The target is a MoaD/ThiS family protein from a Thermoproteota archaeon.

Target sequence: MQRLPKKFEVHLFGRVRDVIKSKKLELEVEGVETLGDLLQHLWKVLSPDARSILFEGKGVLKPFYLIVVEGREVRLPKDLKLRLRDGASLKILPPIGAG

Starting nanobody sequence: QVQLQESGGGLVQAGGSLRLSCAASGNTSSIDYMGWYRQAPGKEREFVAAISRGGSTIYADSVKGRFTISRDNAKNTVYLQMNSLKPEDTAVYYCASGGYDYWGQGTQVTVSS

A model of the two together, with the target as the first chain:
Amino acid sequence: MQRLPKKFEVHLFGRVRDVIKSKKLELEVEGVETLGDLLQHLWKVLSPDARSILFEGKGVLKPFYLIVVEGREVRLPKDLKLRLRDGASLKILPPIGAG
Amino acid sequence: QVQLQESGGGLVQAGGSLRLSCAASGNTSSIDYMGWYRQAPGKEREFVAAISRGGSTIYADSVKGRFTISRDNAKNTVYLQMNSLKPEDTAVYYCASGGYDYWGQGTQVTVSS
């Protein structure tokens, strides 16, 4: 049945990890079909400091972050429609040297 | 305008349990996510858990499996059930709306070894 929430792990690195004080977030969320949907949930819950580090707008990740979904590099905004399976693991990586 | 009020903090032995409550009042129909942050002495606030109006949940990895967040939409109240408490869970726990537009005053949780 597709009405059950999906579970995700979102691994955090760099300054956002320091602000949130967690290396990963464990999500069980409804209404997530795509990467874009998951980013909306993340934006809704994060502090202003964490939002300002990761996002340039409501659910819009800053373009220099790299997202890796199950080992696959994802290009934004092109891949916002990438479908996420239940249990998917994501990494949000800052660029090296940009800090 | 929204007011958030925490309750349920206290002193508990390691391995014990506490249940925190956060009652929201005022213009609450616009609030989606509500959740908990904590701040230990000498440290910055850290995210603990949040729940949406629809029941979606997000947990920090340090509390997943030990803490359970829930809400009663009829009472505009969010609960944090904290089990298997450890001394490192000692902190002031703050209730907050998503985006941190509104905060409570905090409730102290102290876990003795």
């Amino acid at each position: 049945m597709q009405r059950l929430p999906k579970k995700f792990e979102v691994h955090l690195f760099g300054r956002v990890r320091d602000v949130i004080k967690s290396k990963k977030l464990e999500l069980e969320v409804e209404g997530v079909e795509t990467l874009g949907d998951l980013l909306q949930h993340l934006w809704k819950v994060l502090s202003p400091d964490a939002r300002s580090i990761l996002f340039e707008g409501k659910g819009v990740l800053k373009p220099f972050y790299l997202i890796v979904v199950e080992g696959r590099e994802v290009r934004l905004p092109k891949d916002l429609k990438l479908r996420l399976r239940d249990g998917a693991s994501l990494k949000i990586l800052p660029p090296i040297g940009a800090g | 305008q929204v007011q958030l009020q925490e309750s349920g903090g206290g002193l508990v032995q390691a391995g014990g349990s506490l249940r925190l409550s956060c009652a929201a009042s005022g213009n609450t129909s616009s609030i989606d996510y509500m959740g908990w942050y904590r701040q230990a002495p000498g440290k910055e606030r850290e995210f603990v858990a949040a729940i949406s109006r629809g029941g979606s949940t997000i947990y920090a990895d340090s509390v997943k499996g030990r803490f359970t967040i829930s809400r009663d939409n009829a009472k505009n109240t969010v609960y944090l059930q904290m089990n298997s408490l450890k001394p490192e869970d000692t902190a002031v726990y703050y209730c907050a709306s998503g985006g941190y537009d509104y905060w409570g005053q905090g409730t102290q949780v102290t876990v003795s070894s």

The structures and binding effects described here, however believable, are all computed rather than measured.

## Step 1: Ser56 and Tyr59

In the binder's CDR2 (numbering is sequential along each chain), the mutations are serine 56 to aspartate and tyrosine 59 to leucine. Ser56 rests against target Val29 and hydrogen-bonds to the backbone of target Glu30, while Tyr59 pairs backbone to backbone with target Glu26.

Predicted affinity falls sharply, and the starting design remains the parent. The variant has no reliable bound structure. A carboxylate beside the target's Glu28 and Glu30 could be repelled, but the two mutations cannot be judged separately.

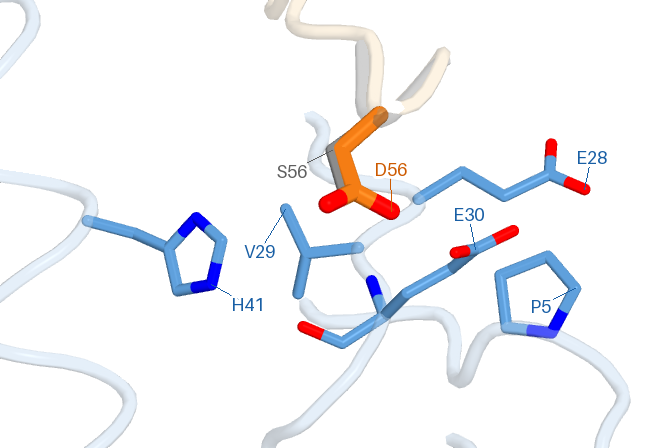
Serine 56 (gray) to aspartate (orange), overlaid on the parent's pose, with target residues including Glu28, Val29 and Glu30 in blue. Only one of the repeated predictions is pictured each time, with dashes for its possible hydrogen bonds; some don't hold up in repeat predictions, and the text doesn't count them.

## Step 2: Tyr33 and Tyr59

This step changes tyrosine 33 to aspartate and tyrosine 59 to histidine. Tyr33, in CDR1, hydrogen-bonds to His41 and lies against Lys44 and Val45 on a target helix. Tyr59 has its backbone bond to target Glu26.

The variant is expected to be a much weaker binder, and its placement on the target is uncertain. Aspartate is probably too short and polar to cover the helix as the ring does, though His59 may contribute.

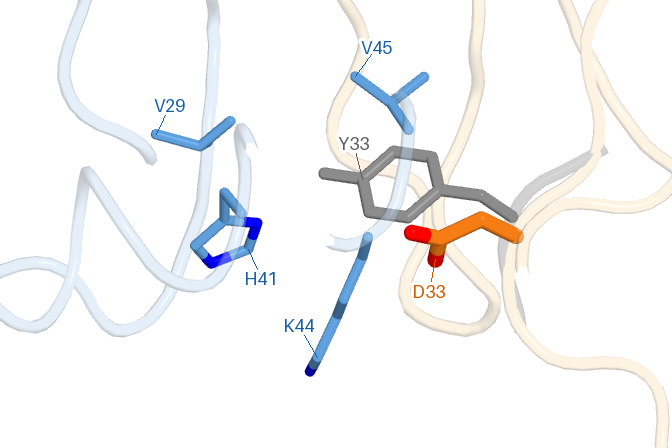
Tyrosine 33 to aspartate, overlaid on the parent's pose beside target His41, Lys44 and Val45.

## Step 3: Gly54 and Tyr59

The mutations are glycine 54 to serine and tyrosine 59 to arginine. Gly54 only grazes target Glu30, and Tyr59 pairs with the target strand at Glu26.

The pair is expected to enhance affinity, and this variant becomes the parent. Ser54 still grazes Glu30, and Arg59 keeps the backbone bond. Arginine plausibly suits this glutamate-rich strand, even though binder Lys64 now sits near the like charge of target Lys24. This step alone does not separate the two mutations.

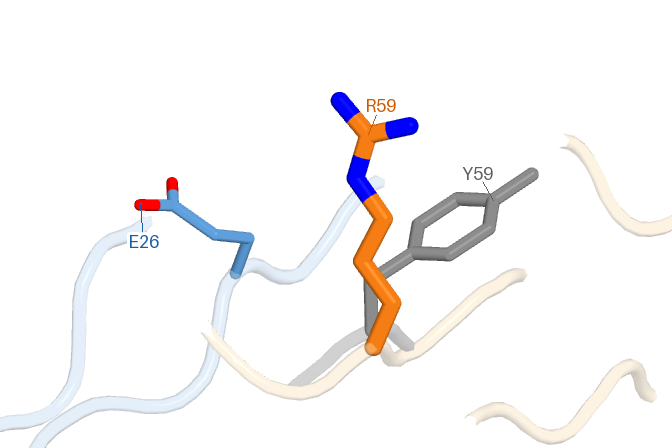
Tyrosine 59 to arginine, with target Glu26.

## Step 4: Ser56

The only mutation is serine 56 to valine, removing the hydroxyl from a residue that touches target Val29 and bonds to the Glu30 backbone.

It is predicted to be strongly deleterious, and no dependable pose emerges. Valine's side chain is branched and cannot hydrogen-bond, so the site likely needs serine's small size, its hydroxyl, or both.

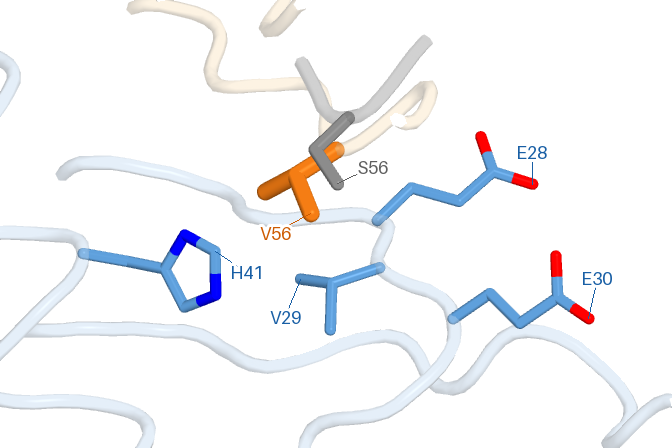
Serine 56 to valine, among target Glu28, Val29, Glu30 and His41.

## Step 5: Thr57 and Arg59

Here the changes are threonine 57 to leucine and arginine 59 back to tyrosine. The old residues form backbone bonds with target Glu28 and Glu26, respectively.

Predicted affinity falls. Both backbone bonds survive and Leu57 adds packing against Glu28, but binder Lys64 loses a salt bridge to target Glu26, along with its closeness to target Lys24. Poorer charge pairing with the acidic strand may outweigh the added packing.

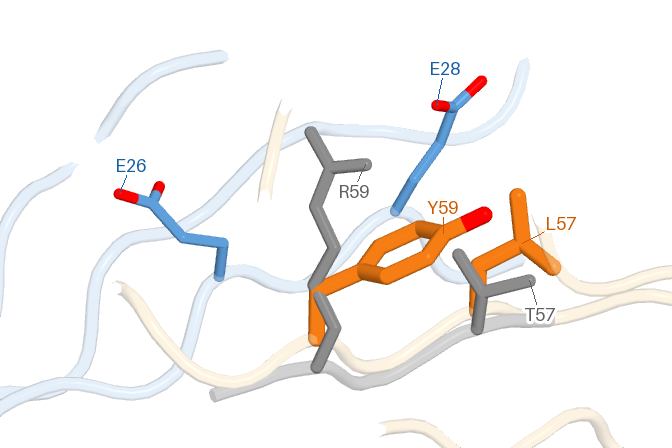
Threonine 57 to leucine and arginine 59 to tyrosine, opposite target Glu26 and Glu28.

## Step 6: Ser54 and Ser56

This variant takes serine 54 to aspartate and serine 56 to arginine. Ser54 brushes target Glu30, while Ser56 bonds to that residue's backbone and contacts target Val29.

The combination is predicted to diminish binding greatly, leaving no trustworthy complex. Arginine might seem suited to the nearby glutamates, but it is probably too large for the serine's place. Asp54 could also repel Glu30.

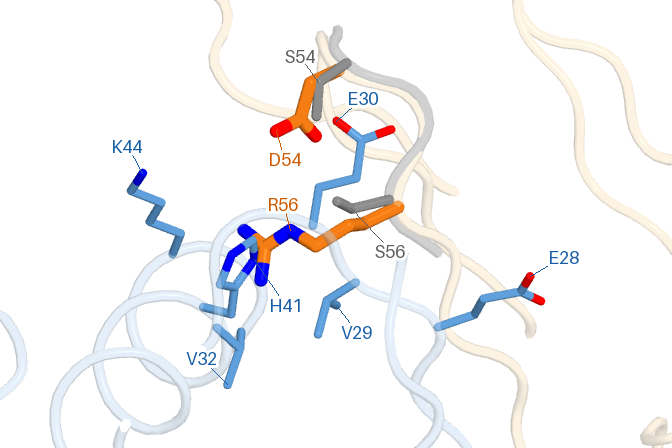
Serine 54 to aspartate and serine 56 to arginine, overlaid on the parent's pose near target Glu28, Val29 and Glu30.

## Step 7: Thr57

The mutation is threonine 57 to histidine, at a residue whose backbone pairs with target Glu28.

It is predicted to be neutral, so the parent keeps Thr57. His57 retains the bond and also leans on Glu28. A contact made through the main chain likely leaves some freedom in the side chain.

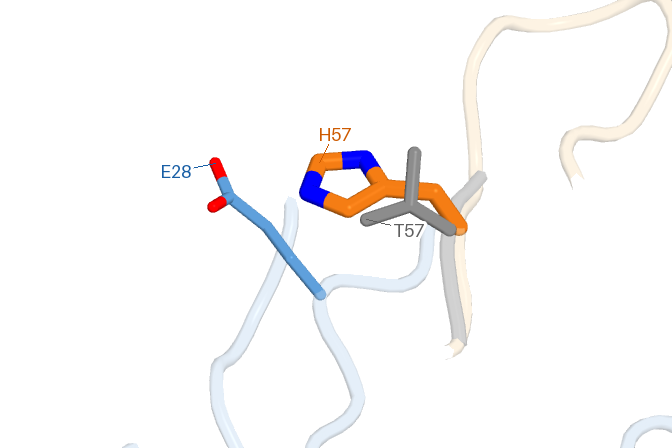
Threonine 57 to histidine, beside target Glu28.

## Step 8: Ala50 and Arg59

The step combines alanine 50 to valine with arginine 59 to leucine. Ala50, in CDR2, lightly touches target Val45, and Arg59 pairs with target Glu26.

These mutations are expected to reduce affinity severely, and the binder cannot be placed with confidence. Valine may crowd Val45, while leucine removes a positive charge near Glu26. Either could be responsible.

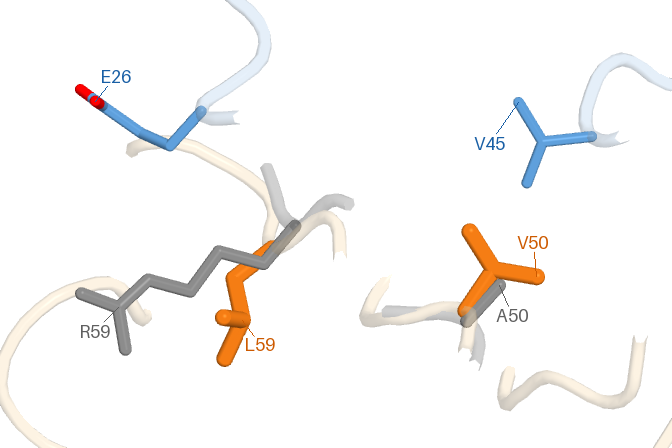
Alanine 50 to valine and arginine 59 to leucine, overlaid on the parent's pose with target Glu26 and Val45.

## Step 9: Ser56 and Tyr100

The mutations are serine 56 to alanine and tyrosine 100 to lysine. Ser56 engages target Val29 and Glu30, and Tyr100, in CDR3, lies against target Ser47 and Pro48.

Predicted affinity drops steeply, with no reliable pose. Alanine is small enough to fit, so the missing hydroxyl is a suspect. Lys100 may also matter, since it brings positive charge toward the region of target Arg51.

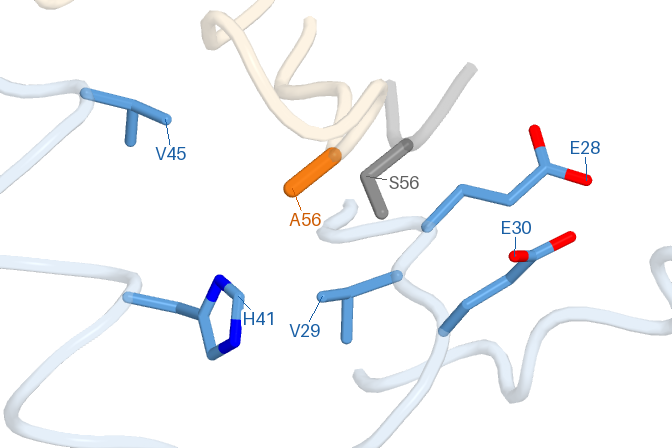
Serine 56 to alanine, with target residues including Val29, Glu30 and His41.

## Step 10: Gly99

A single CDR3 mutation takes glycine 99 to serine. In the parent, Gly99 makes only glancing contact with target Pro48 and Arg51.

The result is expected to be a far weaker binder. Ser99 still skims Pro48 but no longer Arg51, a change too small to explain the loss. The loop may need a backbone shape or close approach that glycine allows.

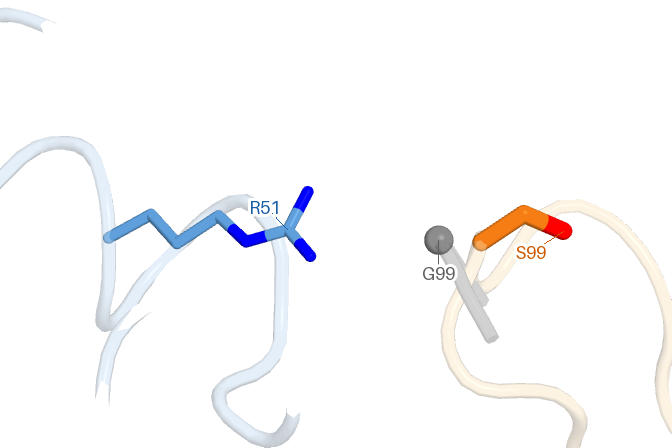
Glycine 99 to serine, near target Arg51.

## Step 11: Tyr33

This step changes tyrosine 33 to valine, replacing the residue that bonds to target His41 and covers Lys44 and Val45.

The mutation is predicted to be highly deleterious, and no convincing complex forms in the model. Here the loss belongs to position 33 alone. Hydrophobicity seems insufficient without tyrosine's reach, flat ring or hydroxyl.

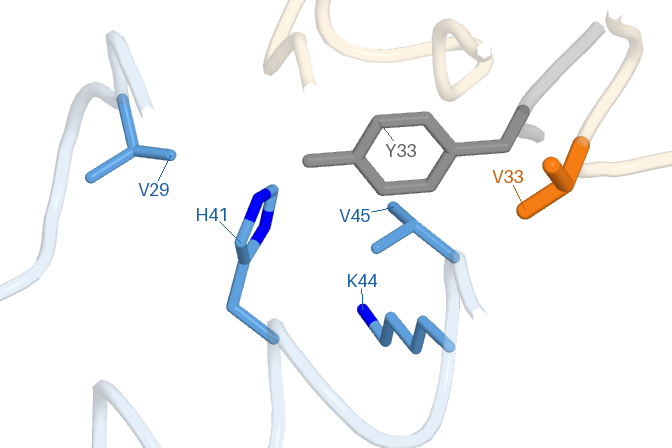
Tyrosine 33 to valine, facing target His41, Lys44 and Val45.

## Step 12: Thr28 and Met34

Two CDR1 residues change, threonine 28 to isoleucine and methionine 34 to isoleucine. Neither has a persistent contact with the target.

Together they are predicted to boost binding, and both pass into the new parent. Neither isoleucine touches the target consistently, so contacts do not explain the gain. They might steady the loop that carries Asp32 and Tyr33.

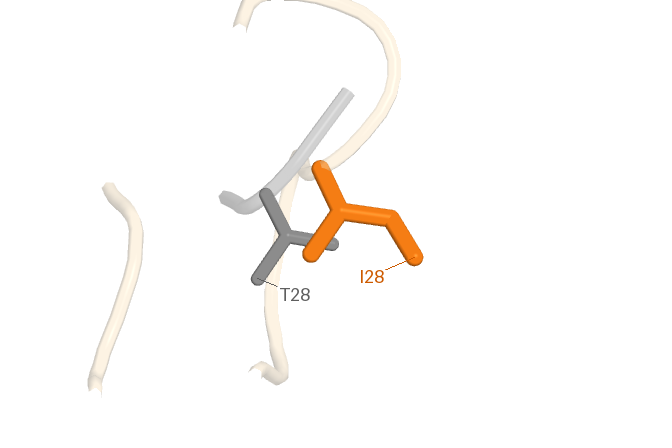
Threonine 28 to isoleucine, with no target residue close enough to draw.

## Step 13: Thr57 and Arg59

Threonine 57 to leucine and arginine 59 to tyrosine are now made in the new parent, where the old residues still pair with target Glu28 and Glu26.

Predicted affinity falls, this time by a wide margin. As in step 5, the backbone bonds hold, Leu57 rests on Glu28, and binder Lys64 loses its salt bridge to Glu26. The repeat supports a role for charge pairing along this strand.

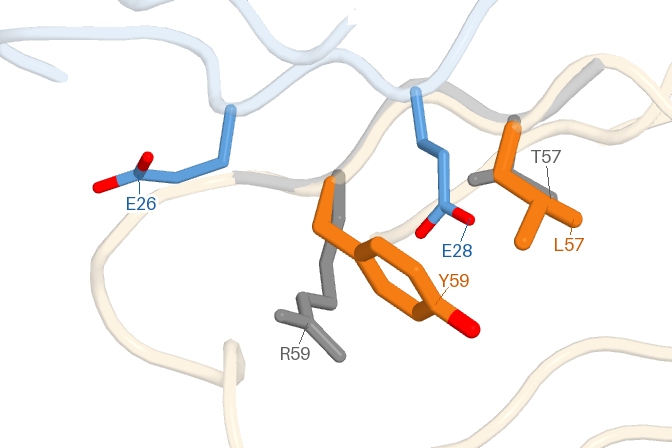
Threonine 57 to leucine and arginine 59 to tyrosine, with target Glu26 and Glu28.

## Step 14: Arg59 and Gly99

The mutations are arginine 59 to tyrosine and glycine 99 to asparagine. Arg59 pairs with target Glu26, while Gly99 lightly touches target Lys44, Val45, Leu46, Pro48 and Arg51.

The pair is expected to reduce affinity greatly, and the pose is uncertain. Asparagine may not fit where glycine approaches so many residues, in line with step 10. Losing the arginine could add to the cost.

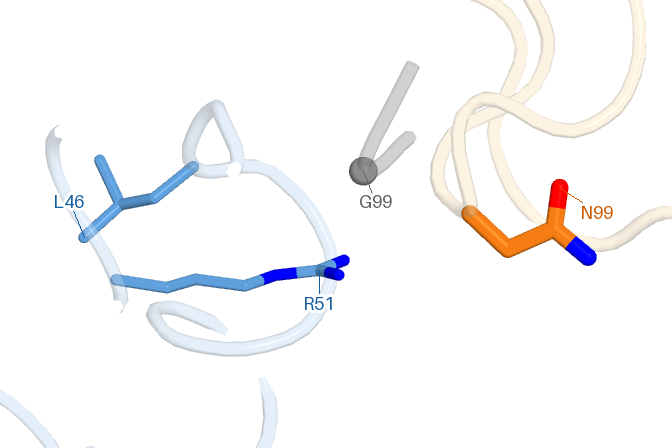
Glycine 99 to asparagine, near target Leu46 and Arg51.

## Step 15: Tyr100

This step takes tyrosine 100 to threonine, removing the ring that sits against target Ser47 and Pro48.

Predicted affinity rises, and the variant becomes the parent. Thr100 only grazes Pro48. In the binder's framework, Phe47 regains a backbone bond to target Ile20 that the starting design had, while Tyr37 loses a hydrogen bond to the backbone of target Val45. The smaller residue may let the binder settle more favorably overall.

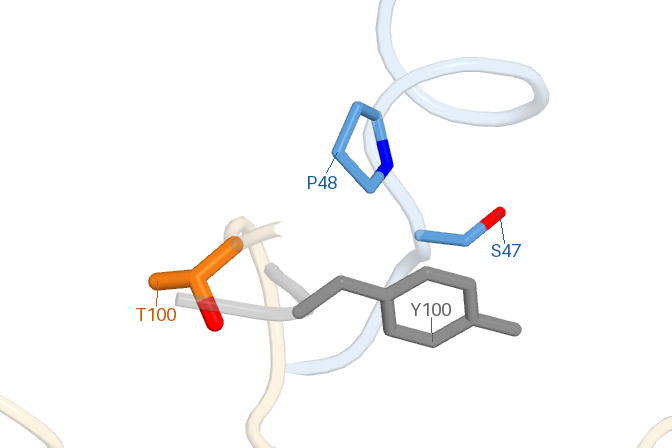
Tyrosine 100 to threonine, beside target Ser47 and Pro48.

## Step 16: Arg59 and Gly99

The changes are arginine 59 to threonine and glycine 99 to phenylalanine. Arg59 pairs with target Glu26, and Gly99 now has a backbone bond to target Leu46.

This variant is expected to be a much weaker binder and has no dependable pose. A bulky ring probably blocks the close approach at position 99, though the lost charge at 59 may share the blame.

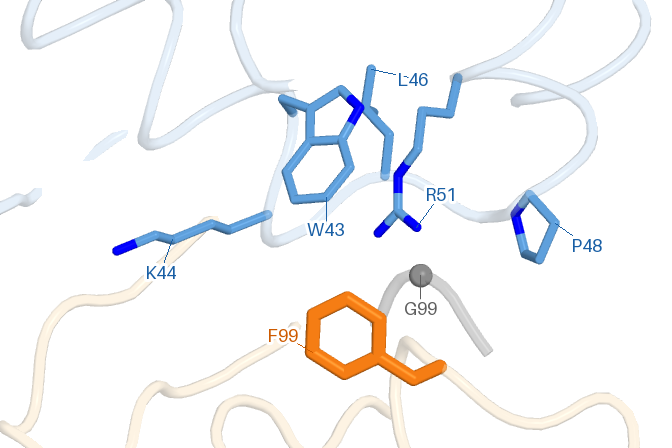
Glycine 99 to phenylalanine, among target Trp43, Lys44, Leu46, Pro48 and Arg51.

## Step 17: Asp32 and Tyr33

The step pairs aspartate 32 to serine with tyrosine 33 to methionine. Asp32 forms a salt bridge with target Lys44, and Tyr33 contacts His41, Lys44 and Val45 on the same helix.

The mutations are predicted to diminish binding severely, with no reliable placement. Serine lacks the charge and methionine lacks the ring and hydroxyl, so both holds on the helix are probably weakened.

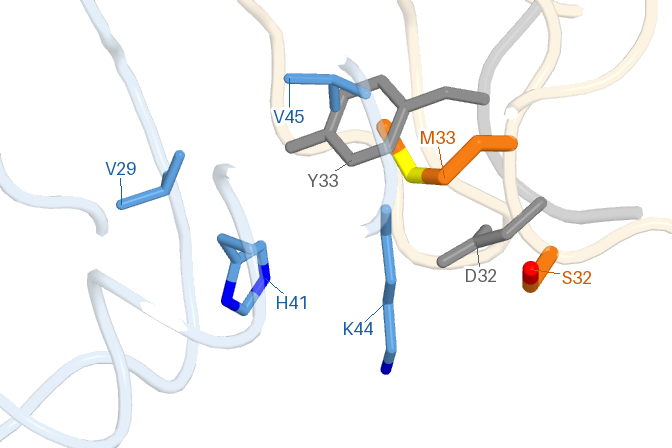
Aspartate 32 to serine and tyrosine 33 to methionine, by target His41, Lys44 and Val45.

## Step 18: Ser54 and Thr100

Two positions revert, serine 54 to glycine and threonine 100 to tyrosine. Ser54 just reaches target Glu30, and Thr100 just reaches target Pro48.

The reversion is predicted to be deleterious, and the parent stands. Gly54 still brushes Glu30, Tyr100 again covers target Ser47 and Pro48, and binder Tyr37 recovers its bond to target Val45. This largely mirrors step 15 and points to Tyr100, although an effect of Gly54 is not excluded.

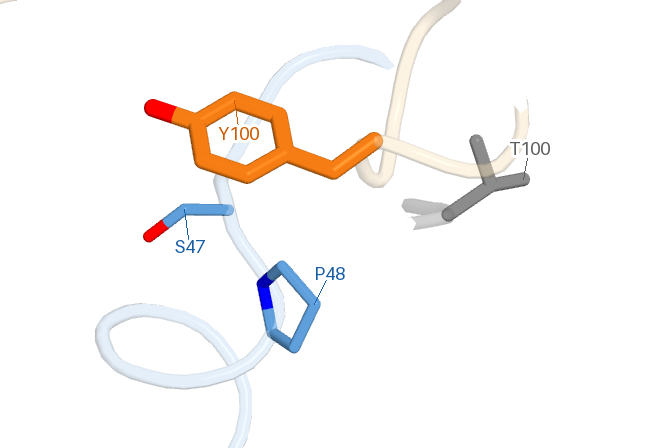
Threonine 100 to tyrosine, beside target Ser47 and Pro48.

## What the predictions favor

The best design comes from step 15 and is expected to be a far stronger binder than the start. It carries threonine 28 to isoleucine, methionine 34 to isoleucine, glycine 54 to serine, tyrosine 59 to arginine and tyrosine 100 to threonine.

Final sequence: QVQLQESGGGLVQAGGSLRLSCAASGNISSIDYIGWYRQAPGKEREFVAAISRSGSTIRADSVKGRFTISRDNAKNTVYLQMNSLKPEDTAVYYCASGGTDYWGQGTQVTVSS

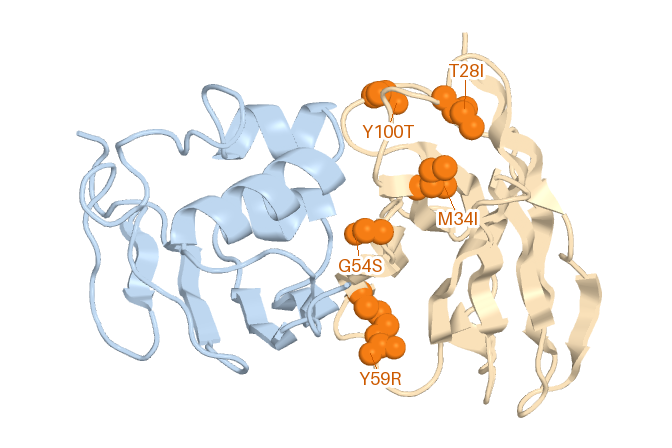
The final complex, with the target in pale blue, the binder in pale orange and the side chains that differ from the start as orange spheres.

The predictions favor a binder that pairs with the target's strand, using the backbones of Thr57, Arg59 and Asp61 against target Glu28, Glu26 and Lys24. Binder Phe47 and Ile58 supply hydrophobic cover for target Leu25 and Val45. Salt bridges join binder Asp32, Glu44, Asp61 and Lys64 to target Lys44, Lys21, Lys24 and Glu26, respectively. The roles of Ile58 and the framework residues rest on modelled contacts alone.

Among the side chains tried, the predictions prefer tyrosine at 33 against the helix, a small hydroxyl-bearing serine at 56, and glycine at 99. Positively charged arginine appears best at 59, threonine is preferred to tyrosine at 100, and 57 accepts histidine as well as threonine. The isoleucines at 28 and 34 are favored as a pair, without steady target contact.

The predictions argue against replacing Tyr33 or Ser56, adding a side chain at 99, or weakening the charge pairing around target Glu26. Extra packing alone is a poor guide, since variants with Leu57 or Tyr100 touch more of the target locally yet have lower predicted affinity.